The target is an acyl carrier protein from Streptomyces.

Target sequence: MASSRERLVVLLVEVFEVDEQEIVPEASLGELGIDSLGALELHANIYRRWRLALEQNDAGTEMTVGEVCRRMDVAAGQMVRP

Starting antibody Fv (H: marks the heavy chain and L: the light, each numbered sequentially; unprefixed residues are the target's): VH: EVQLQESGPGLVKPSETLSLTCTVSGDSIIYYIANWIRQPPGRALEWMGYIFGSGRTSYSLSLRSRITISRDTSKNQYSLRLSSVTAADTAMYYCALERFIPSLSLYWGQGTTVTVSS VL: DIVLTQSPSSLSASVGDRVTITCRASESIEYDGIDQLHWFQQKPGKAPKLLIYLADNLQSGVPSRFSGSGSGTDFTLTISSLQPEDFATYYCQQEMRSRSTFGQGTKLEIK

A model of the two together, with the target as the first chain:
């Protein structure tokens, strides 16, 4: 199974044509050139590909790659405690 | 209730541009993948392309040199232009909206026939 | 483009029969085990109606006699007990890499 990071990187490169080198956990969606409508599209694609329904916040462009990954992990229902 | 209505000329001359508009009521198109799908008489469905509310498009490989899909979010409409048409482009044309969140919704227009004839 | 090949192209069956229709993709159409394959029913003069999404999920309002199965490249639509209203053309559709294609269709006729 691909990690949330691996999944998100593929999606950002394939659909949003983001330069893979810019995709780091601290980068915001806005810094990657993704506006608020693009963030809606990103969430729709995450659901379509992986059946992961993420909570959509109004501040979607300020959300970082790392936070999107965390939300993907939560949506997968995998709360693993060491 | 989300409703879709295709509109545009039913007859287009060869080599000219086919132009259709889908008018949507009941919800905003910004939440949807907005598709154009056609079906030649007696033949299979053919996906042509889509636009998302962001303005980002994707087109079938066979049509991508001749197709443009655009939207006007203030009018809640999206449109199809297909250039350099031939008789092979004669078909029923459908607009269709897909939304997966919060739940799967799929809406089709009733379709509009376009005939390419000299 | 990913080619979807349906079998058979047409078939005749009687009310009450169990019917199976297959769809084979020219390459895998999955993201991590989630198959991007949908099934539609189309009656003459009407827009298609979604039956099954993501290979095996029954769409709301669709009778439970319809089911989908398969994975990767090979998929099946099953009608467990054919009803008079099920005579139609059936299409599979894939949605990989932001593009889509339909199968050529399977016409189901009354015997």

All structures and binding effects described here were computed, and none were measured.

## Mutant 1: L:Y53A

With the starting design as the baseline, L:Y53A left predicted affinity about the same. The framework residue L:Tyr53 only grazed Arg51, in a target loop, and alanine made no lasting contact. The ring apparently contributed little, and the replacement was not kept.

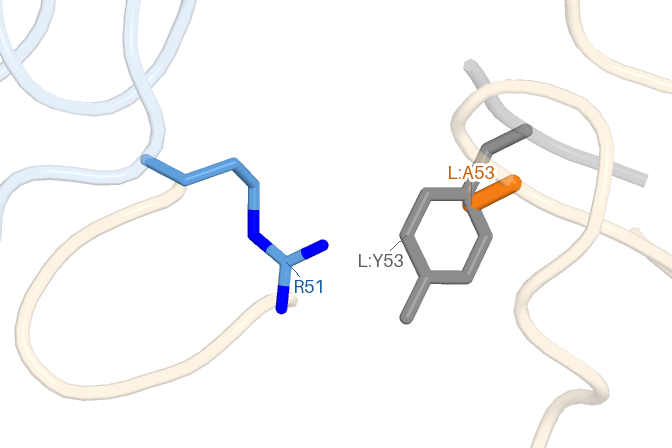
L:Y53A beside target Arg51, with the old side chain in gray, the new one in orange and target residues in blue. In every panel, a dashed line is a polar contact in that particular model; the description keeps to bonds found in a majority of the models.

## Mutant 2: L:N57G

L:N57G had essentially no effect on predicted binding. Neither L:Asn57, in CDR-L2, nor the glycine held a steady contact with the target, so removing the side chain cost nothing obvious. The starting design stayed in place.

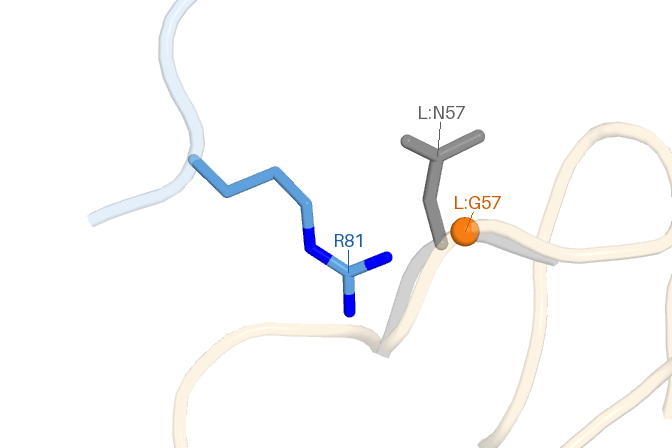
L:N57G and target Arg81, with the old binder overlaid on the new pose.

## Mutant 3: H:R56K and L:Y31D

With H:R56K and L:Y31D, the binder was predicted to be far looser than the best design so far. H:Arg56, in CDR-H2, had packed against Val15, Phe16 and Glu41 and formed a salt bridge with Glu41. L:Tyr31, in CDR-L1, had rested on Arg49.

Lysine keeps the charge but lacks arginine's broad, flat tip, while aspartate gives up the ring's packing surface. The mutant could not be placed reliably on the target, so its contacts were unknown and either replacement could have been responsible.

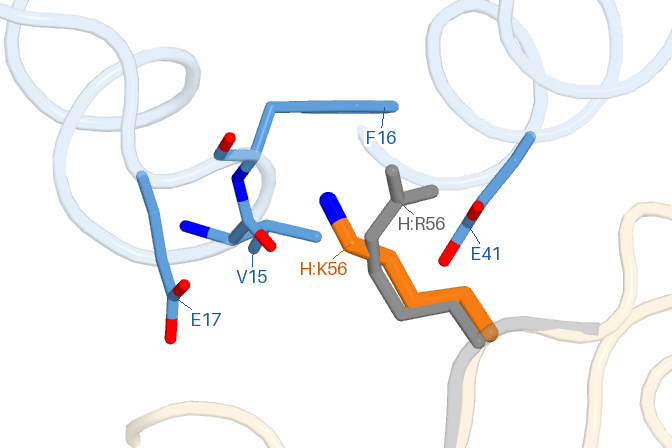
H:R56K overlaid on the earlier design's pose, with target Val15, Phe16, Glu17 and Glu41.

## Mutant 4: L:Y31W and L:E95Y

Grafting L:Y31W and L:E95Y onto the best design so far greatly loosened its predicted grip. Originally, L:Tyr31 lay against Arg49 and L:Glu95, in CDR-L3, brushed Arg48. Both replacements added bulk, and one removed a negative charge near these arginines. Crowding or lost attraction was plausible, but no trustworthy pose emerged to check either idea.

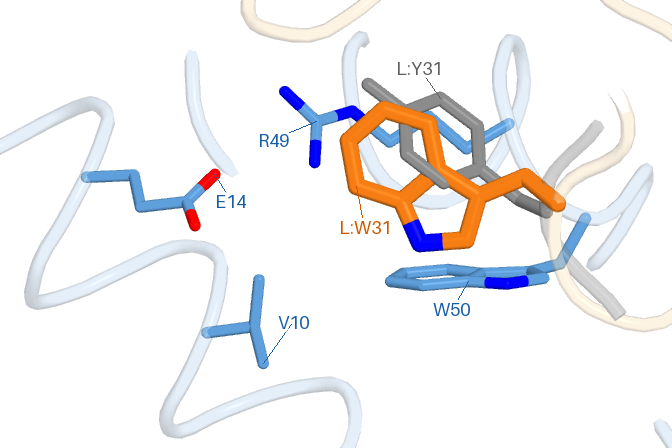
L:Y31W with target Val10, Glu14, Arg49 and Trp50.

## Mutant 5: H:S54W and L:I34W

For the mutant carrying H:S54W and L:I34W, predicted affinity declined. H:Ser54, in CDR-H2, had touched Leu37 and hydrogen-bonded to Glu41. Tryptophan still reached both, with a backbone hydrogen bond to Glu41. In CDR-L1, L:Ile34 had packed on Trp50, whereas L:Trp34 lay against Met79 and Arg81.

The pose shifted, bringing new contacts with Leu40, His43 and Tyr47 but separating H:Ile30 from Leu37, H:Phe52 from Glu41 and H:Arg56 from Phe16. One or both large rings may have forced a poorer fit.

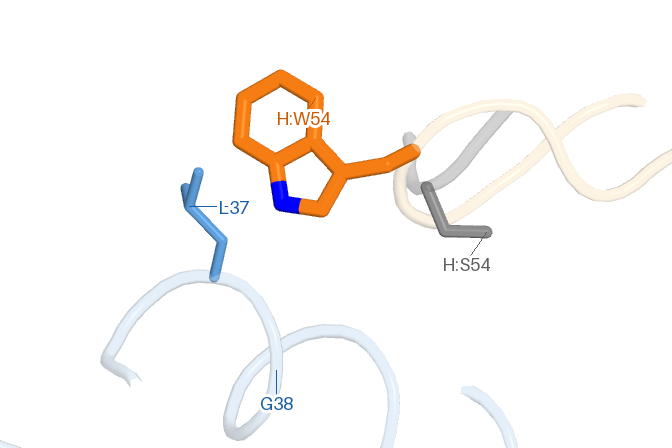
H:S54W with target Leu37 and Gly38, the old binder overlaid on the new pose.

## Mutant 6: L:Q36E and L:R97K

Judged against the best design so far, L:Q36E with L:R97K made little difference to predicted binding. L:Gln36, in CDR-L1, had skimmed Arg48 and Arg49, and glutamate formed a salt bridge with Arg51. L:Arg97, in CDR-L3, had just reached Arg49, while lysine held no contact.

The pose moved too, gaining packing on Leu40 and Tyr47 and losing some on Leu37, Phe16 and Arg48. That exchange may have offset the new salt bridge. Neither replacement was kept.

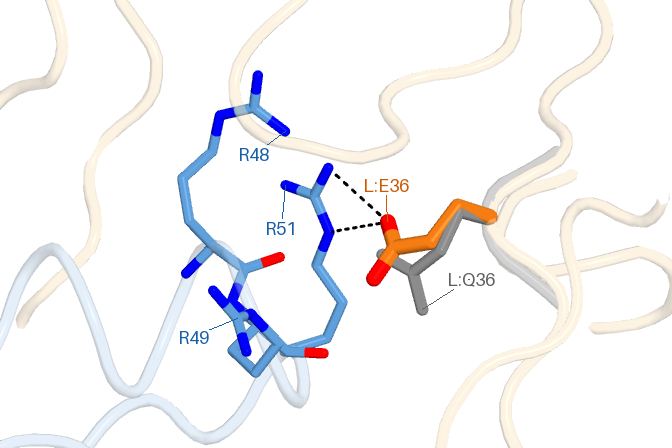
L:Q36E with target Arg48, Arg49 and Arg51, the old binder overlaid on the new pose.

## Mutant 7: H:F100T

Relative to the best design so far, H:F100T kept predicted affinity near baseline. H:Phe100, in CDR-H3, packed against Tyr47 and Arg48 on a target helix. Threonine retained both contacts and added a hydrogen bond to the backbone of Ala44, perhaps making up for its smaller surface. An aromatic ring seemed optional here, though phenylalanine stayed.

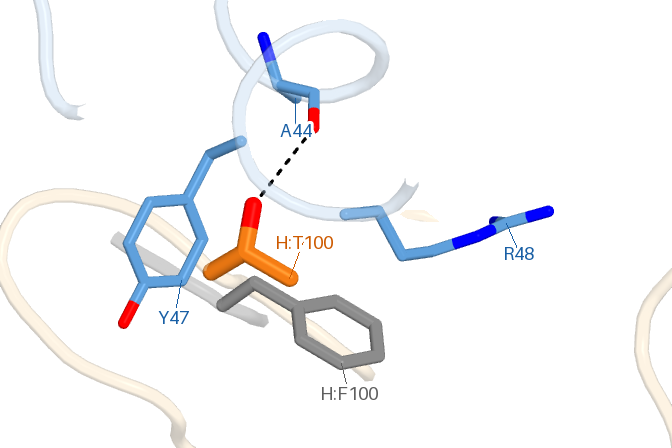
H:F100T with target Ala44, Tyr47 and Arg48.

## Mutant 8: H:F100R

H:F100R was unfavorable for predicted binding. Arginine packed on Tyr47 and Arg48 just as phenylalanine and threonine had, so the contact partners did not explain the drop. Charge was a likely cause, since both tolerated residues were neutral and this one brought a positive group toward Arg48.

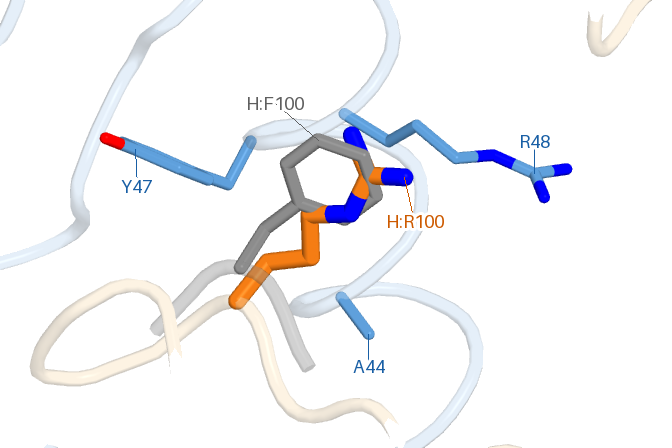
H:F100R with target Ala44, Tyr47 and Arg48.

## Mutant 9: H:S54Y

H:S54Y gave a binder predicted to be looser than the best design so far. Tyrosine packed on Leu37 and Glu41 but lost serine's hydrogen bond to Glu41. The pose shifted, and despite new contacts with His43, Tyr47 and Arg48, H:Ile30, H:Phe52 and H:Arg56 lost the same contacts as in mutant 5. Seeing this with a single replacement suggested that the position suited a small side chain.

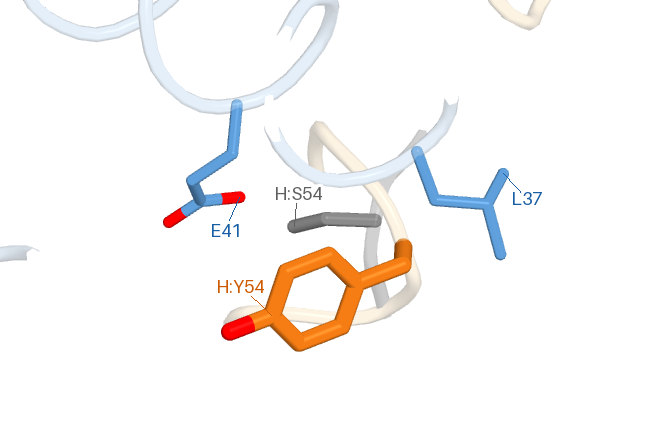
H:S54Y with target Leu37 and Glu41, the old binder overlaid on the new pose.

## Mutant 10: H:Y50R

Introducing H:Y50R loosened the modelled grip on the target. H:Tyr50, in CDR-H2, had only light contact with Arg48, and arginine put a like charge close to it. L:Asn57 gained a hydrogen bond to Arg51, but H:Arg56 lost its salt bridge and packing with Glu41, and H:Ser54 left Leu37. Repulsion at Arg48 probably disturbed the rest of the loop's contacts.

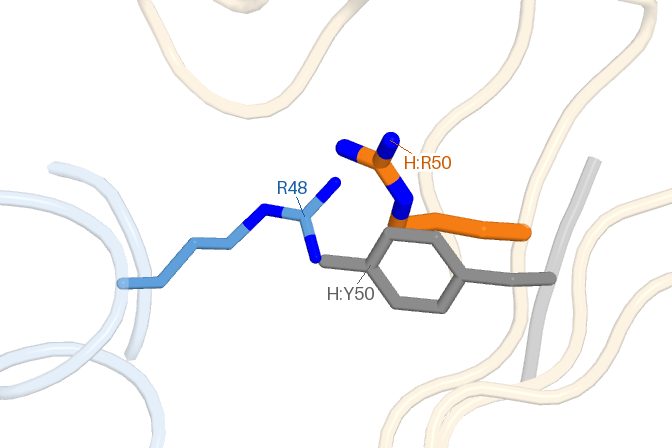
H:Y50R with target Arg48.

## Mutant 11: L:R97H

For the L:R97H mutant, predicted affinity held steady. Histidine traded a glancing contact with Arg49 for an equally faint one with Glu14. Nearby, L:Asp32 gained packing on Trp50 and L:Ile34 on Arg49, without evident benefit. As in mutant 6, this position looked peripheral, and the starting design remained the best so far.

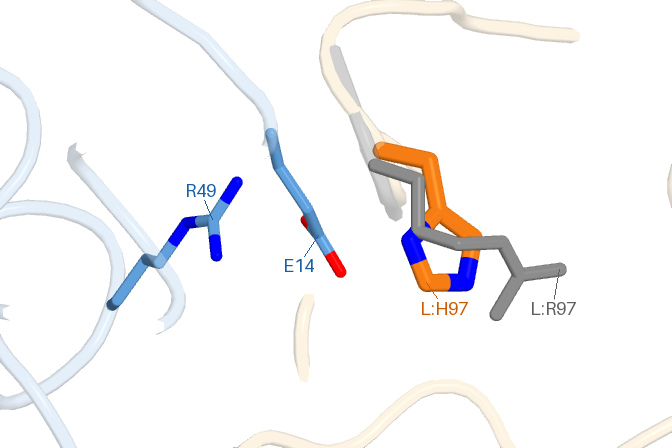
L:R97H with target Glu14 and Arg49.

## Mutant 12: L:E95D and L:S100D

Judged against the best design so far, L:E95D with L:S100D improved predicted binding. Where L:Glu95 had hardly reached Arg48, the shorter aspartate packed against it, made a backbone hydrogen bond with it and formed a salt bridge to Arg51. L:Ser100, also in CDR-L3, had no stable partner, but L:Asp100 formed a salt bridge with Arg48.

H:Glu98 also paired with Arg48, and H:Ile30 reached Leu40, while some packing on Phe16, Arg48 and Arg7 was lost elsewhere. Surrounding the two arginines with carboxylates probably drove the gain, although neither replacement was tested alone. Both were carried forward.

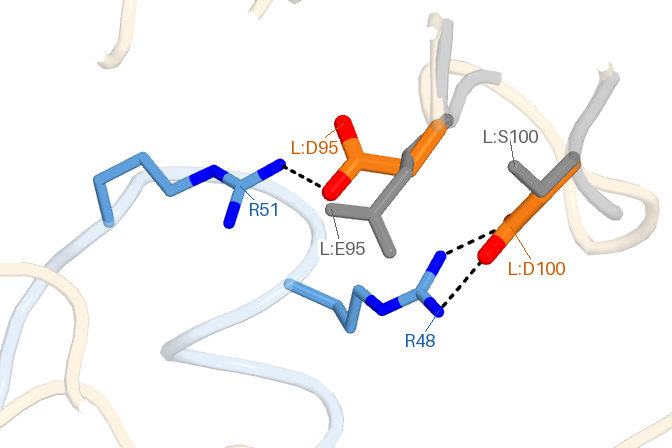
L:E95D and L:S100D with target Arg48 and Arg51, the old binder overlaid on the new pose.

## Mutant 13: L:D32S

With mutant 12 as the baseline, L:D32S left predicted affinity roughly unchanged. L:Asp32, in CDR-L1, had a salt bridge with Arg7 and both hydrogen-bonded to and packed on Trp50. Serine merely brushed those residues and Arg49. Elsewhere, H:Ile101 gained a backbone hydrogen bond to Tyr47, and H:Tyr50 lost its packing on Arg48. The Arg7 salt bridge thus appeared dispensable, but aspartate was retained.

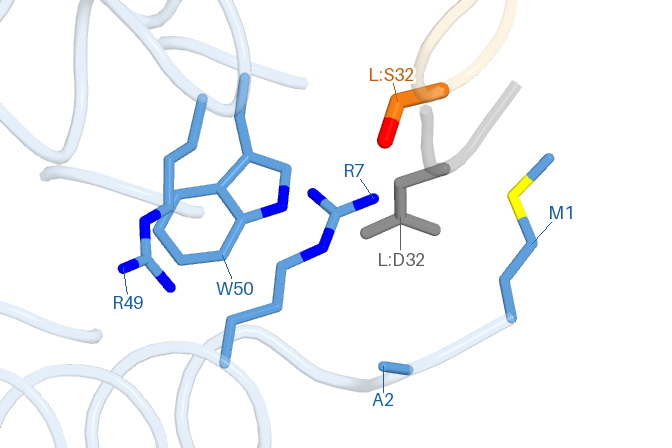
L:D32S with target Met1, Ala2, Arg7, Arg49 and Trp50.

## Mutant 14: H:Y31H and H:F52K

Together, H:Y31H and H:F52K were unfavorable for predicted binding. H:Tyr31, in CDR-H1, had packed on Leu40 and Gln56, and histidine held neither. In CDR-H2, lysine kept H:Phe52's contacts with Glu41 and Ala44 and added a salt bridge to Glu41.

CDR-H3 gained packing on His43, Ala53 and Gln56, but H:Ile30 and H:Ser54 both left Leu37. Lost coverage of the two leucines may have outweighed the new charge pair, though the replacements' separate effects were unknown.

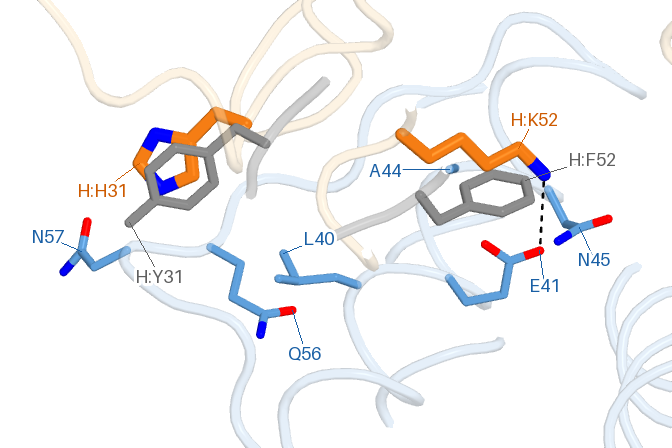
H:F52K and H:Y31H with target Leu40, Glu41, Ala44, Asn45, Gln56 and Asn57.

## Mutant 15: L:Y31L and L:N57R

With L:Y31L and L:N57R, the binder was predicted to be tighter than the best design so far. L:Tyr31 had been packing on Arg49 and Trp50, and leucine kept only Arg49. L:Asn57 had no steady contact, while L:Arg57 sat near the like charge of Arg81.

These contacts did not explain the improvement. Leucine may have fitted more comfortably along the aliphatic part of Arg49, but the pairing left that unproven. Both replacements were carried forward.

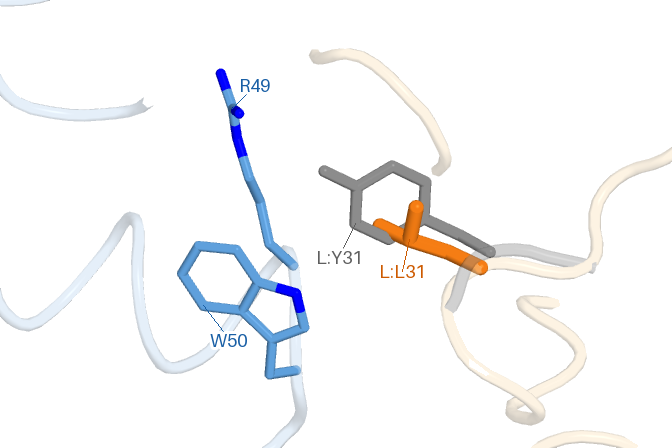
L:Y31L with target Arg49 and Trp50.

## Mutant 16: H:P102G

Grafting H:P102G onto mutant 15 improved its predicted grip. H:Pro102, in CDR-H3, had packed on Ala53, whereas glycine formed a backbone-to-backbone hydrogen bond with Leu54 in the same target loop. Glycine is more flexible and has the amide hydrogen that proline lacks, either of which could have allowed this pairing.

H:Glu98 gained a salt bridge with Arg51, H:Arg99 a hydrogen bond to Gln56, and H:Phe100 packing on Leu40. Backbone hydrogen bonds from H:Tyr31 to Gln56 and H:Arg99 to Tyr47 were lost, as was H:Ile33's contact with Ala44. The replacement was kept.

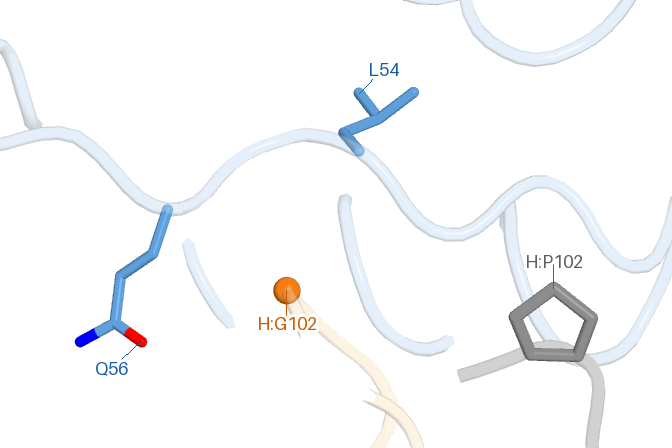
H:P102G with target Leu54 and Gln56, the old binder overlaid on the new pose.

## Mutant 17: L:R57P

For the L:R57P mutant, predicted affinity stayed about level with mutant 16. Proline removed the positive charge near Arg81 and made no stable contact of its own. Together with the neutral glycine result, this suggested that the position mattered little, and pointed indirectly to L:Y31L as the source of mutant 15's gain. Arginine stayed.

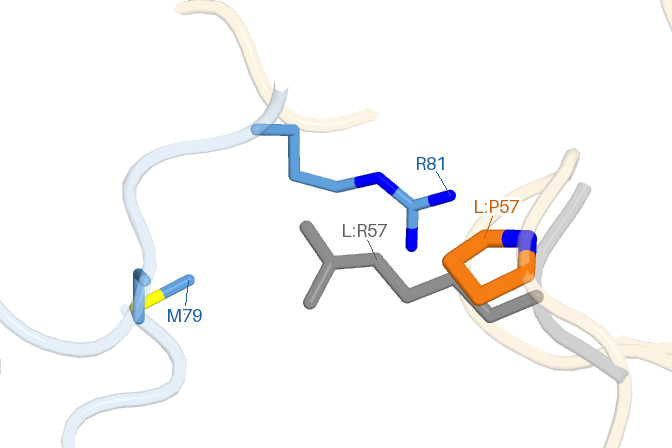
L:R57P with target Met79 and Arg81.

## The final design and what the target wants

The best design overall was mutant 16, carrying H:P102G, L:Y31L, L:N57R, L:E95D and L:S100D. It was predicted to bind far better than the start, with a confidently modelled interface.

Final sequence: VH: EVQLQESGPGLVKPSETLSLTCTVSGDSIIYYIANWIRQPPGRALEWMGYIFGSGRTSYSLSLRSRITISRDTSKNQYSLRLSSVTAADTAMYYCALERFIGSLSLYWGQGTTVTVSS VL: DIVLTQSPSSLSASVGDRVTITCRASESIELDGIDQLHWFQQKPGKAPKLLIYLADRLQSGVPSRFSGSGSGTDFTLTISSLQPEDFATYYCQQDMRSRDTFGQGTKLEIK

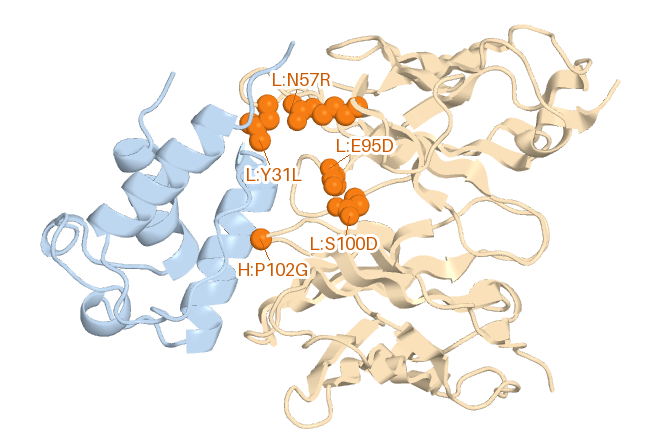
The final complex, with the target in pale blue, the binder in pale orange and side chains that differ from the start as orange spheres.

The predictions favored carboxylates around Arg48 and Arg51, supplied by L:Asp95, L:Asp100 and H:Glu98. Along the neighboring helical surface, they favored uncharged packing: H:Ile30 and H:Tyr31 over the Leu37 and Leu40 patch, H:Phe52 on Glu41 and Ala44, and H:Phe100 against Tyr47, where threonine had also served. Glu41 was held by the small, hydrogen-bonding H:Ser54 and the positively charged H:Arg56.

At the target loop around Leu54, the predictions favored H:Gly102 and its backbone pairing. Against Arg49, a medium-sized nonpolar residue such as L:Leu31 looked suitable, though it was never tested alone. Light-chain positions 32, 53, 57 and 97 tolerated replacement.

The predictions argued against positive charge near Arg48 at heavy-chain positions 50 and 100, and against large rings at heavy-chain position 54. Aspartate or tryptophan at L:31, tyrosine at L:95 and lysine at H:56 warranted caution, though each appeared only in a double mutant. An extra salt bridge did not improve predicted binding in the mutants that also gave up packing on Leu37.